# Fitting a helical minibinder to a streptococcal SIS domain protein

A loop phenylalanine, with an asparagine on one side and leucines on the other, is the landmark of this site on an SIS domain-containing protein from Streptococcus. The surrounding surface mixes hydrophobic, polar and charged side chains.

Target sequence: MIDEVLGDVKNTIKLMKNVELDRIFSVLNKANNVIIYATGFTQNNFAKEFSKELFLFERPNFLLSGETDFSAISNMLNDEDLVIIISLSGNTPSIQETLKNLMLKQVSILGITEFGDSFLRQHSTYQLYYETSELEVNFKDSKSMSGLYVILILVARMYNLYRRQYKHKL

The starting design was an 84-residue minibinder: FVRRLRRVLDRLIRELLDAPPDAPDADAAIKNAVAQLAWAEAEERAGDPRSRRRARRAARIMLIVVLRPVRAELERRERRRRRR

Folding the sequences together gives this model.
């Protein structure tokens, strides 16, 4: 169990190193509205901390509490906005029509999922992946979310370093 | 519109102060709403058409995302009082 958690963190960091993070930080910095939506109980709790950290780092954002708000908000968004979607599988059926609409409106979408192909991957502008492993063999819903937490902490803190450098260039 | 939203939020904040929240999440929601509204007001004060449009869009999103949780907390507090 301890080795699986450590492995998930290491592999998640490896996956992040393959991503051009400066593109994500640029859109996060320049976006008019940043919308954050997480599917799942643990993902939503981590998203609350992520939203608060971004707020403290001078990136105001809207963390959504439900699918009804997500659909309603999507009608108000345009290509100046960024939507960050946190989903384990990336295949949550209830948001797929909203994702299609956002893509048609050219809204920037950052999808954060476990590693793999998914509907969210296919309908997002940017992707970040975390590694998962089961913490208990043969036990349902035992997937580790430690990789997700690491991604969100690193993104928020590295964004803060990015915006300080960007601010100097202005 | 941003001024109208400010008046609605101020009214809700005064209502919560008359019966202070006994849940930390409600207090945090109020503080976030005040801060987010201040940023929308700053955008509106910039005065150019793009900044005003951006402020109005943010205010509409804030109405849905922030004011609904504040109202829900007030309803939860009223239900708790009625059960006592």
């Amino acid at each position: 169990m301890i080795d699986e958690v450590l492995g998930d963190v290491k592999n998640t960091i490896k996956l992040m190193k393959n991503v051009e993070l400066d593109r994500i930080f640029s859109v996060l910095n320049k976006a008019n509205n940043v919308i954050i939506y997480a599917t799942g109980f643990t993902q939503n709790n981590f998203a609350k901390e992520f939203s608060k950290e971004l707020f403290l780092f001078e990136r105001p954002n809207f963390l959504l509490s439900g699918e009804t708000d997500f659909s309603a908000i999507s009608n108000m968004l345009n290509d100046e906005d960024l939507v960050i979607i946190i989903s384990l599988s990336g295949n949550t059926p209830s948001i797929q029509e909203t994702l299609k609409n956002l893509m048609l409106k050219q809204v920037s979408i950052l999808g954060i999922t476990e590693f793999g192909d998914s509907f969210l991957r296919q309908h997002s502008t940017y992707q970040l992946y975390y590694e998962t492993s089961e913490l208990e063999v043969n036990f349902k819903d035992s997937k580790s979310m430690s990789g997700l937490y690491v991604i969100l902490i690193l993104v928020a803190r590295m964004y803060n370093l990015y915006r300080r450098q960007y601010k100097h260039k202005l | 519109f941003v001024r109208r939203l400010r008046r609605v939020l101020d009214r809700l904040i005064r209502e919560l102060l008359d019966a202070p929240p006994d849940a930390p999440d409600a207090d945090a929601a109020i503080k976030n709403a005040v801060a987010q509204l201040a940023w929308a007001e700053a955008e509106e004060r910039a005065g150019d058409p793009r900044s005003r449009r951006r402020a109005r869009r943010a205010a509409r999103i804030m109405l849905i995302v922030v004011l609904r949780p504040v109202r829900a907390e007030l309803e939860r507090r009223e239900r708790r009082r009625r059960r006592r």

All structures and binding effects described here were computed, and none was measured. Each candidate was made from the running best and compared with it.

## 1. W39R

With W39R, in the binder's second helix, predicted affinity rose. The starting design could not be placed reliably on the target, but this candidate could, with R39 hydrogen bonding to the backbone of target N32. A flexible hydrogen-bond donor may suit this loop better than a bulky ring, despite the like charge of nearby target R59. The replacement was carried forward.

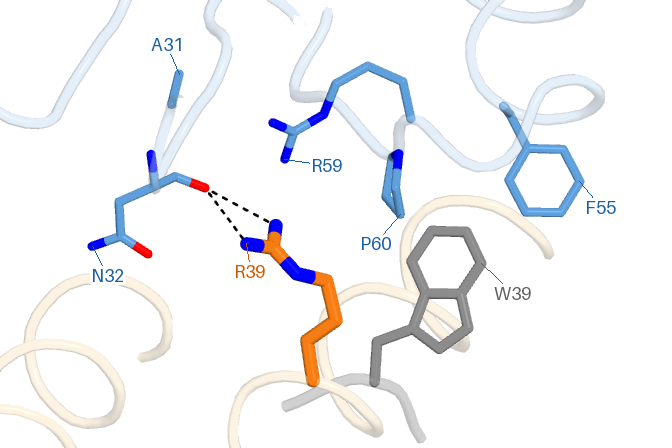
W39R near target N32, F55 and R59, with the old side chain gray, the new one orange and target residues blue. Only one of the repeated predictions is pictured each time, with dashes for its possible hydrogen bonds; only those that persist from model to model count as bonds in the text.

## 2. N32H

N32H, also in helix 2, was predicted to be deleterious and was dropped. The binder's asparagine had hydrogen bonded to target S51 and N61, including the N61 backbone, while resting against target F55. Histidine touched S51 and F55 but made none of those bonds, suggesting that its ring could not reproduce the amide's geometry.

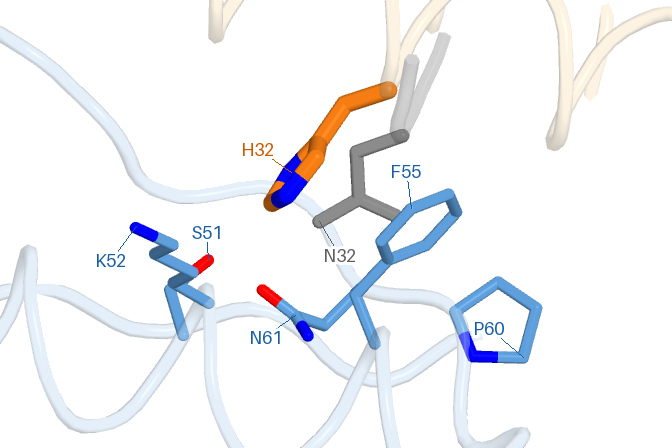
N32H beside target S51, F55 and N61.

## 3. M62K

Predicted affinity fell sharply with M62K in helix 3. Methionine had lain against target F62, whereas the lysine candidate had no dependable binding position. Putting a charge into a hydrophobic contact was the likely cost, and methionine stayed.

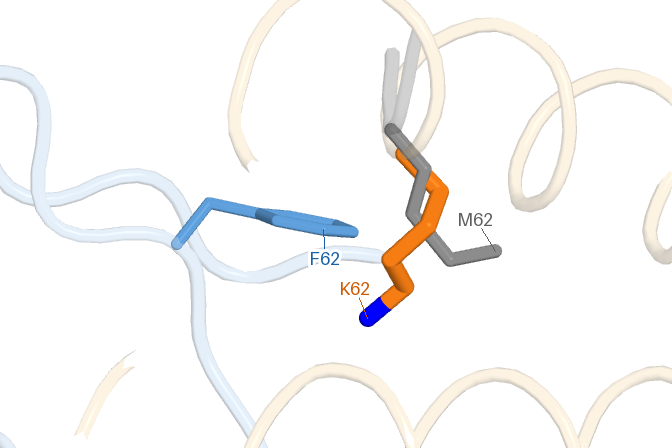
M62K next to target F62.

## 4. E43R

E43R, in helix 2, weakened predicted binding and was set aside. Glutamate had only grazed target N32, and arginine brushed target N29, K30 and N32. Elsewhere, binder I61 gained contact with target I73, but binder D25 lost its salt bridge to target K48 and binder V65 left target L64. The penalty may have come from this wider shift.

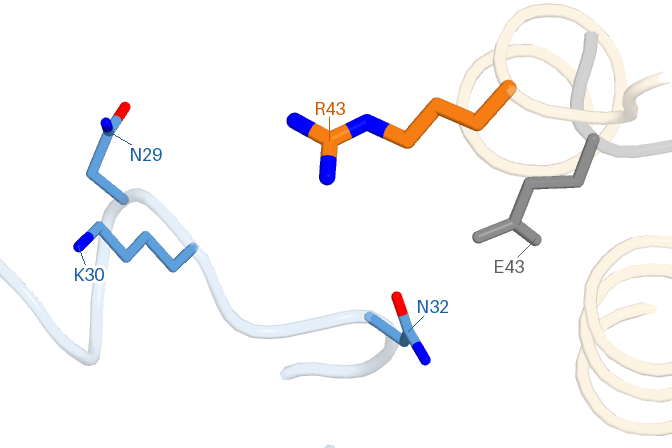
E43R near target N29, K30 and N32, with the old binder laid onto the new pose.

## 5. K31M, N32G, R39Q and I61L

Combining K31M, N32G and R39Q in helix 2 with I61L in helix 3 made predicted binding much weaker. Binder K31 had touched target F55, binder N32 and R39 had supplied hydrogen bonds, and I61 had nestled against target N33, F62 and M76. The candidate no longer docked convincingly and was discarded, with no way to assign the loss to one replacement.

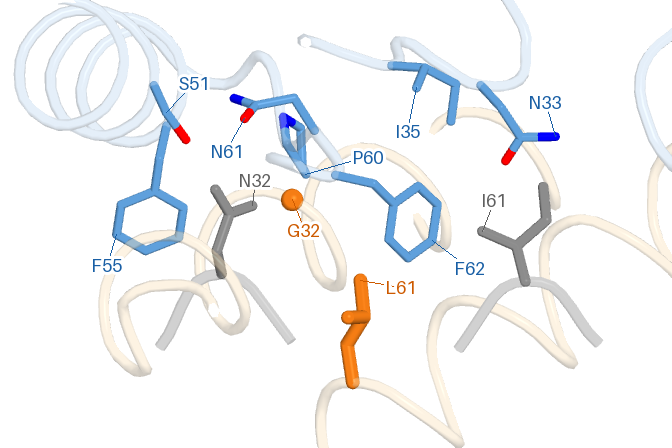
I61L and N32G laid onto the earlier pose, near target N33, F55, N61 and F62.

## 6. A19V, K31A, A58I and I64V

Together, A19V in a loop, K31A in helix 2, and A58I and I64V in helix 3 were predicted to be neutral. Position 19 still had no lasting contact, A31 still reached target F55, and I58 only skimmed the surface, as alanine had. V64 kept target I73 and M76 but lost D69 and A72.

Binder Q36 gained hydrogen bonds to target R59 and the target N32 backbone, perhaps offsetting bonds lost by binder N32 and R39. The running best was unchanged.

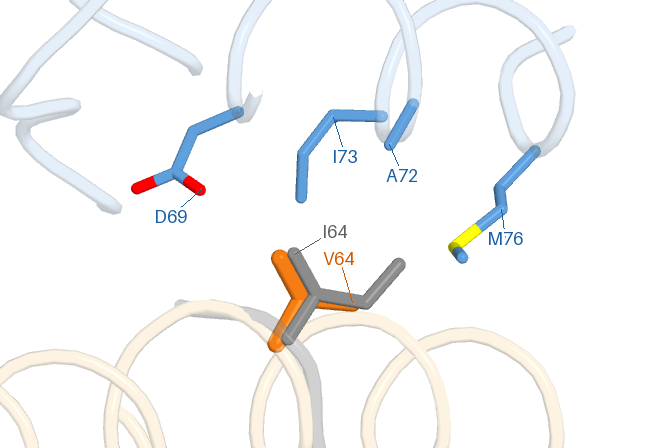
I64V beside target D69, A72, I73 and M76.

## 7. E43L and A58I

Pairing E43L in helix 2 with A58I in helix 3 strengthened predicted binding, and both were kept. Leucine, like glutamate, scarcely reached target N32, but I58 now settled against that residue, where alanine had only brushed target N33 and F62.

Binder R54 gained hydrogen bonds to target K30 and N32, and binder R57 met target N78, although salt bridges from D25 to target K48 and R57 to target E80 disappeared. A closer fit along the target's N32 loop may explain the gain, which belongs to the pair.

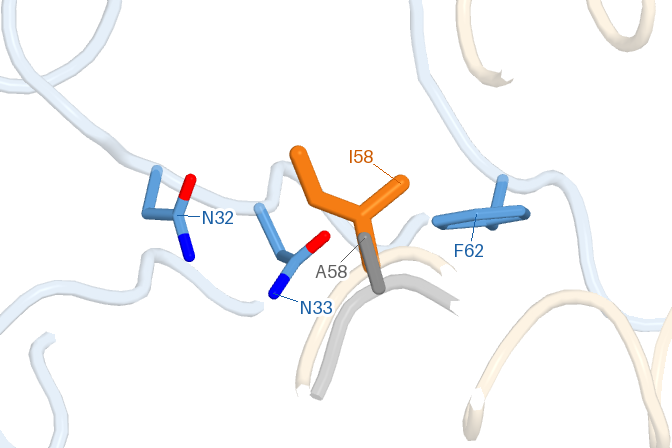
A58I near target N32, N33 and F62.

## 8. I61W

I61W, in helix 3, was predicted to be strongly deleterious. Isoleucine had fitted among target N33, I35, F62 and M76, and with tryptophan the binder's placement became uncertain. The double ring was probably too large for that space, and I61 remained.

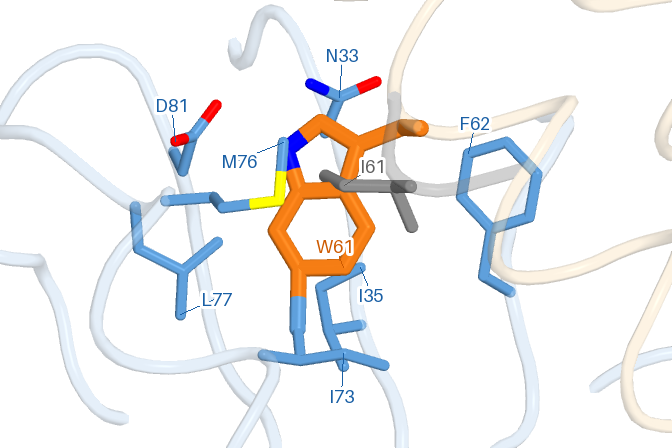
I61W among target N33, I35, F62 and M76.

## 9. L9F

Predicted affinity rose with L9F in helix 1, which joined the running best. Neither side chain made sustained contact with the target, though a salt bridge appeared between binder R68 and target D69. Phenylalanine might have adjusted how the binder's helices sit together, but the contacts offer no direct explanation.

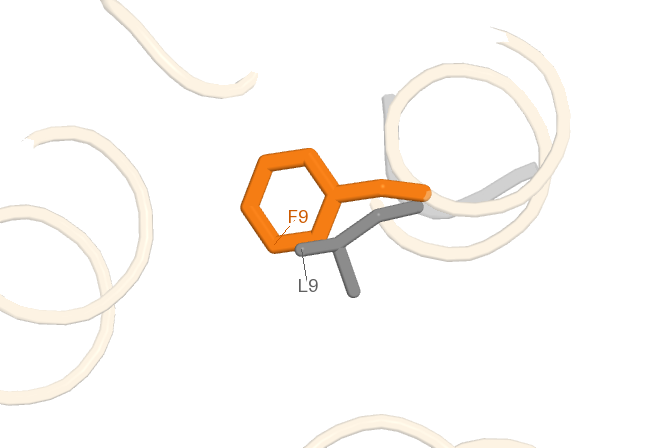
L9F, with no target residue close enough to be drawn.

## 10. I61H

I61H made predicted binding far weaker and was not retained. Isoleucine's helix 3 contacts with target N33, I35, F62 and M76 gave way to an unsettled complex. Histidine is smaller than tryptophan, so shape and hydrophobicity probably matter here as well as size.

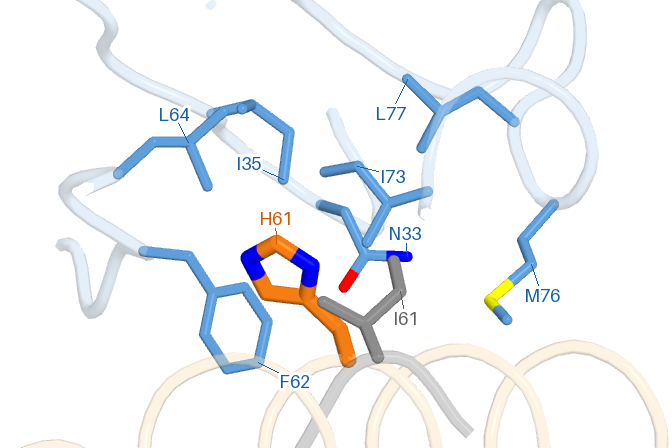
I61H laid onto the earlier pose, among target N33, I35, F62 and M76.

## 11. R50Q

R50Q, in helix 3, left predicted affinity about level. A salt bridge with target E80 became a hydrogen bond, while binder R54 lost its hydrogen bonds to target K30 and N32, and I58 lost its close contact with target N32. A neutral polar partner for E80 seemed adequate here, but the running best kept arginine.

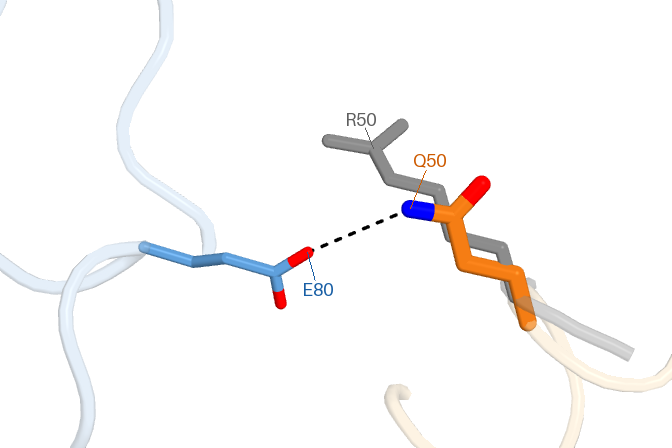
R50Q beside target E80.

## 12. R54I

Predicted affinity fell with R54I, one turn further along helix 3. Arginine had formed a salt bridge with target E80 and hydrogen bonded to the target K30 backbone, while its own backbone bonded to target N32. Isoleucine merely leaned on N32. The position appears to reward reach and polar bonding, and R54 stayed.

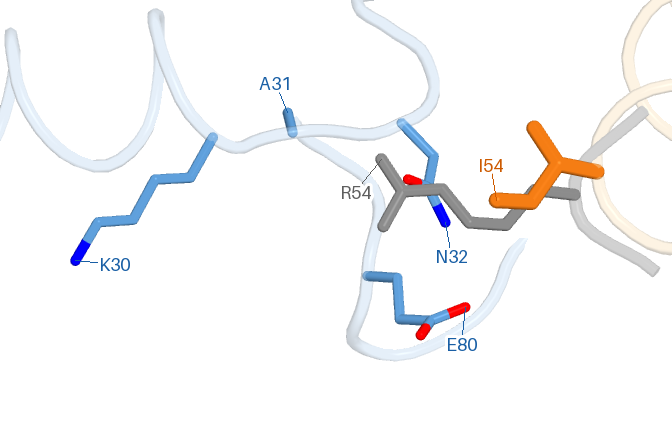
R54I near target K30, N32 and E80.

## 13. N32I, R39Y, R54K and I61W

The combination of N32I and R39Y in helix 2 with R54K and I61W in helix 3 was predicted to be highly deleterious. It altered the hydrogen-bonding partners of target N61, N32 and K30 along with a hydrophobic contact to target F62, and no credible binding arrangement emerged. I61W had been enough to do that alone, so little can be inferred about the others. None was kept.

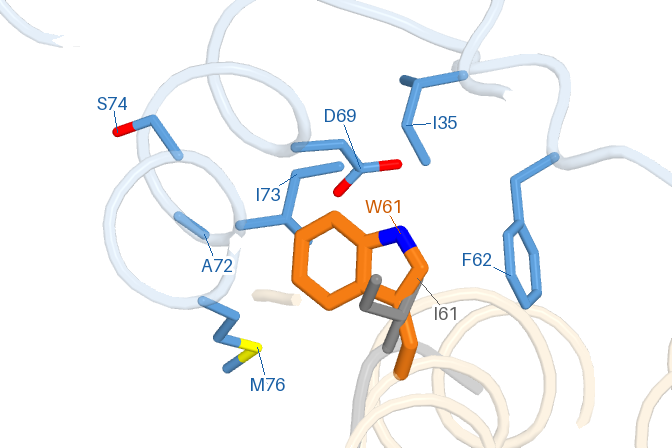
I61W laid onto the earlier pose, near target I35, F62, I73 and M76.

## 14. A28I, M62F, I64V and E78R

A28I in helix 2, together with M62F, I64V and E78R in helix 3, was predicted to be beneficial, and all were carried forward. I28 kept alanine's contact with target K52 and added target F55. Binder F62 took over methionine's contact with target F62. V64 held target I73 but lost M76, and position 78 still had no steady partner.

Added hydrophobic contact and aromatic pairing may have outweighed losses that included binder R68's salt bridge to target D69 and R54's bond to target K30, but no replacement was isolated.

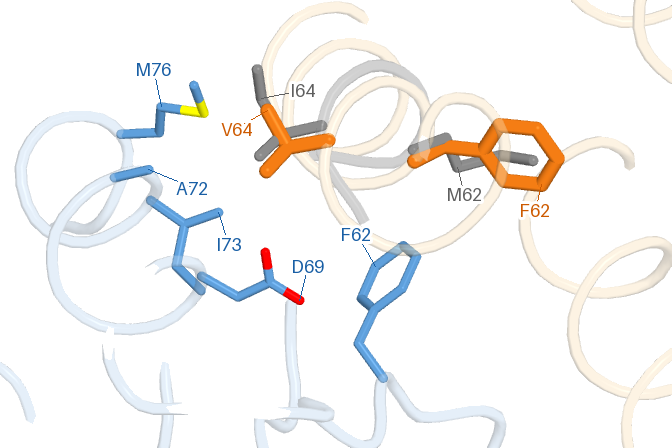
I64V and M62F near target F62, I73 and M76.

## 15. R39K, R57K, I58F and R60Q

Predicted affinity fell steeply with R39K in helix 2 plus R57K, I58F and R60Q in helix 3. K39 preserved the bond to the target N32 backbone, and Q60 still touched target M76. Where R57 had rested on target N78, lysine hydrogen bonded to it and formed salt bridges with target E80 and D81. Position 58 switched from target N32 to target F62.

Meanwhile, binder N32 lost a hydrogen bond to target N61, and R54 lost one to target N32. These mixed changes do not readily explain so large a drop. The running best stood.

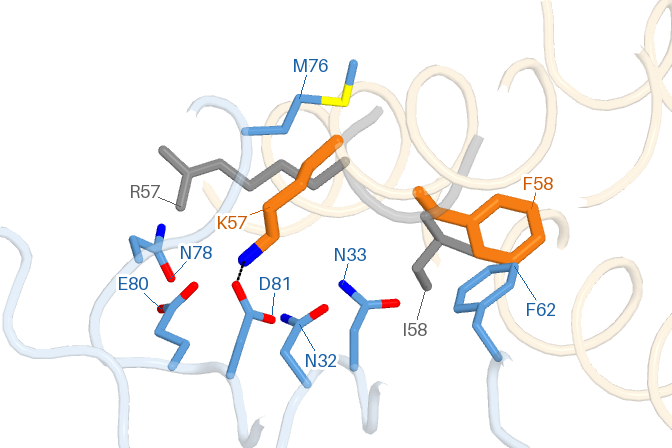
R57K and I58F near target N32, F62, N78, E80 and D81.

## What this target wants from a binder

Candidate 14 was the best overall, with a confidently modelled interface and far stronger predicted binding than the start. It carried L9F, A28I, W39R, E43L, A58I, M62F, I64V and E78R.

Final sequence: FVRRLRRVFDRLIRELLDAPPDAPDADIAIKNAVAQLARAEALERAGDPRSRRRARRIARIFLVVVLRPVRAELERRRRRRRRR

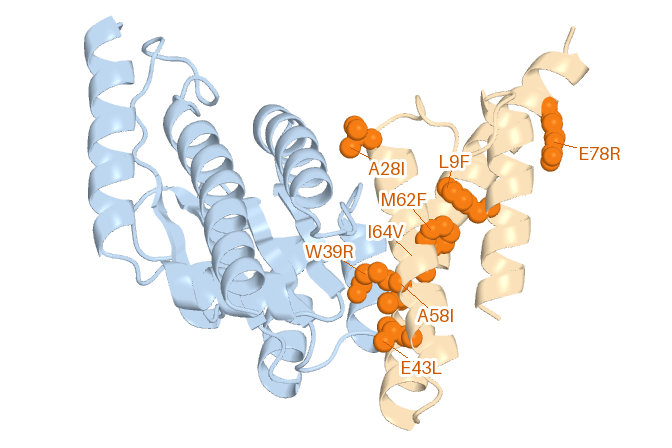
The final complex, with the target pale blue, the binder pale orange and side chains that differ from the start as orange spheres.

The predictions favor a hydrophobic face on helix 3, with binder positions 61, 62, 65 and 66 gathered around target F62 and position 64 against target I73. Isoleucine was the best residue tried at 61, while 62 accepted methionine or phenylalanine. On helix 2, binder I28, K31 and A35 covered target F55.

Around these patches, the predictions favor specific polar partners: asparagine at binder position 32 bonding to target N61 alongside binder Q36, arginine at 39 reaching the target N32 backbone, and arginine at 54 pairing with target E80. Position 50 tolerated glutamine.

They argue against tryptophan or histidine at binder position 61, lysine at 62, histidine at 32, arginine at 43 and isoleucine at 54. Extra salt bridges at the edge were no guarantee of stronger predicted binding.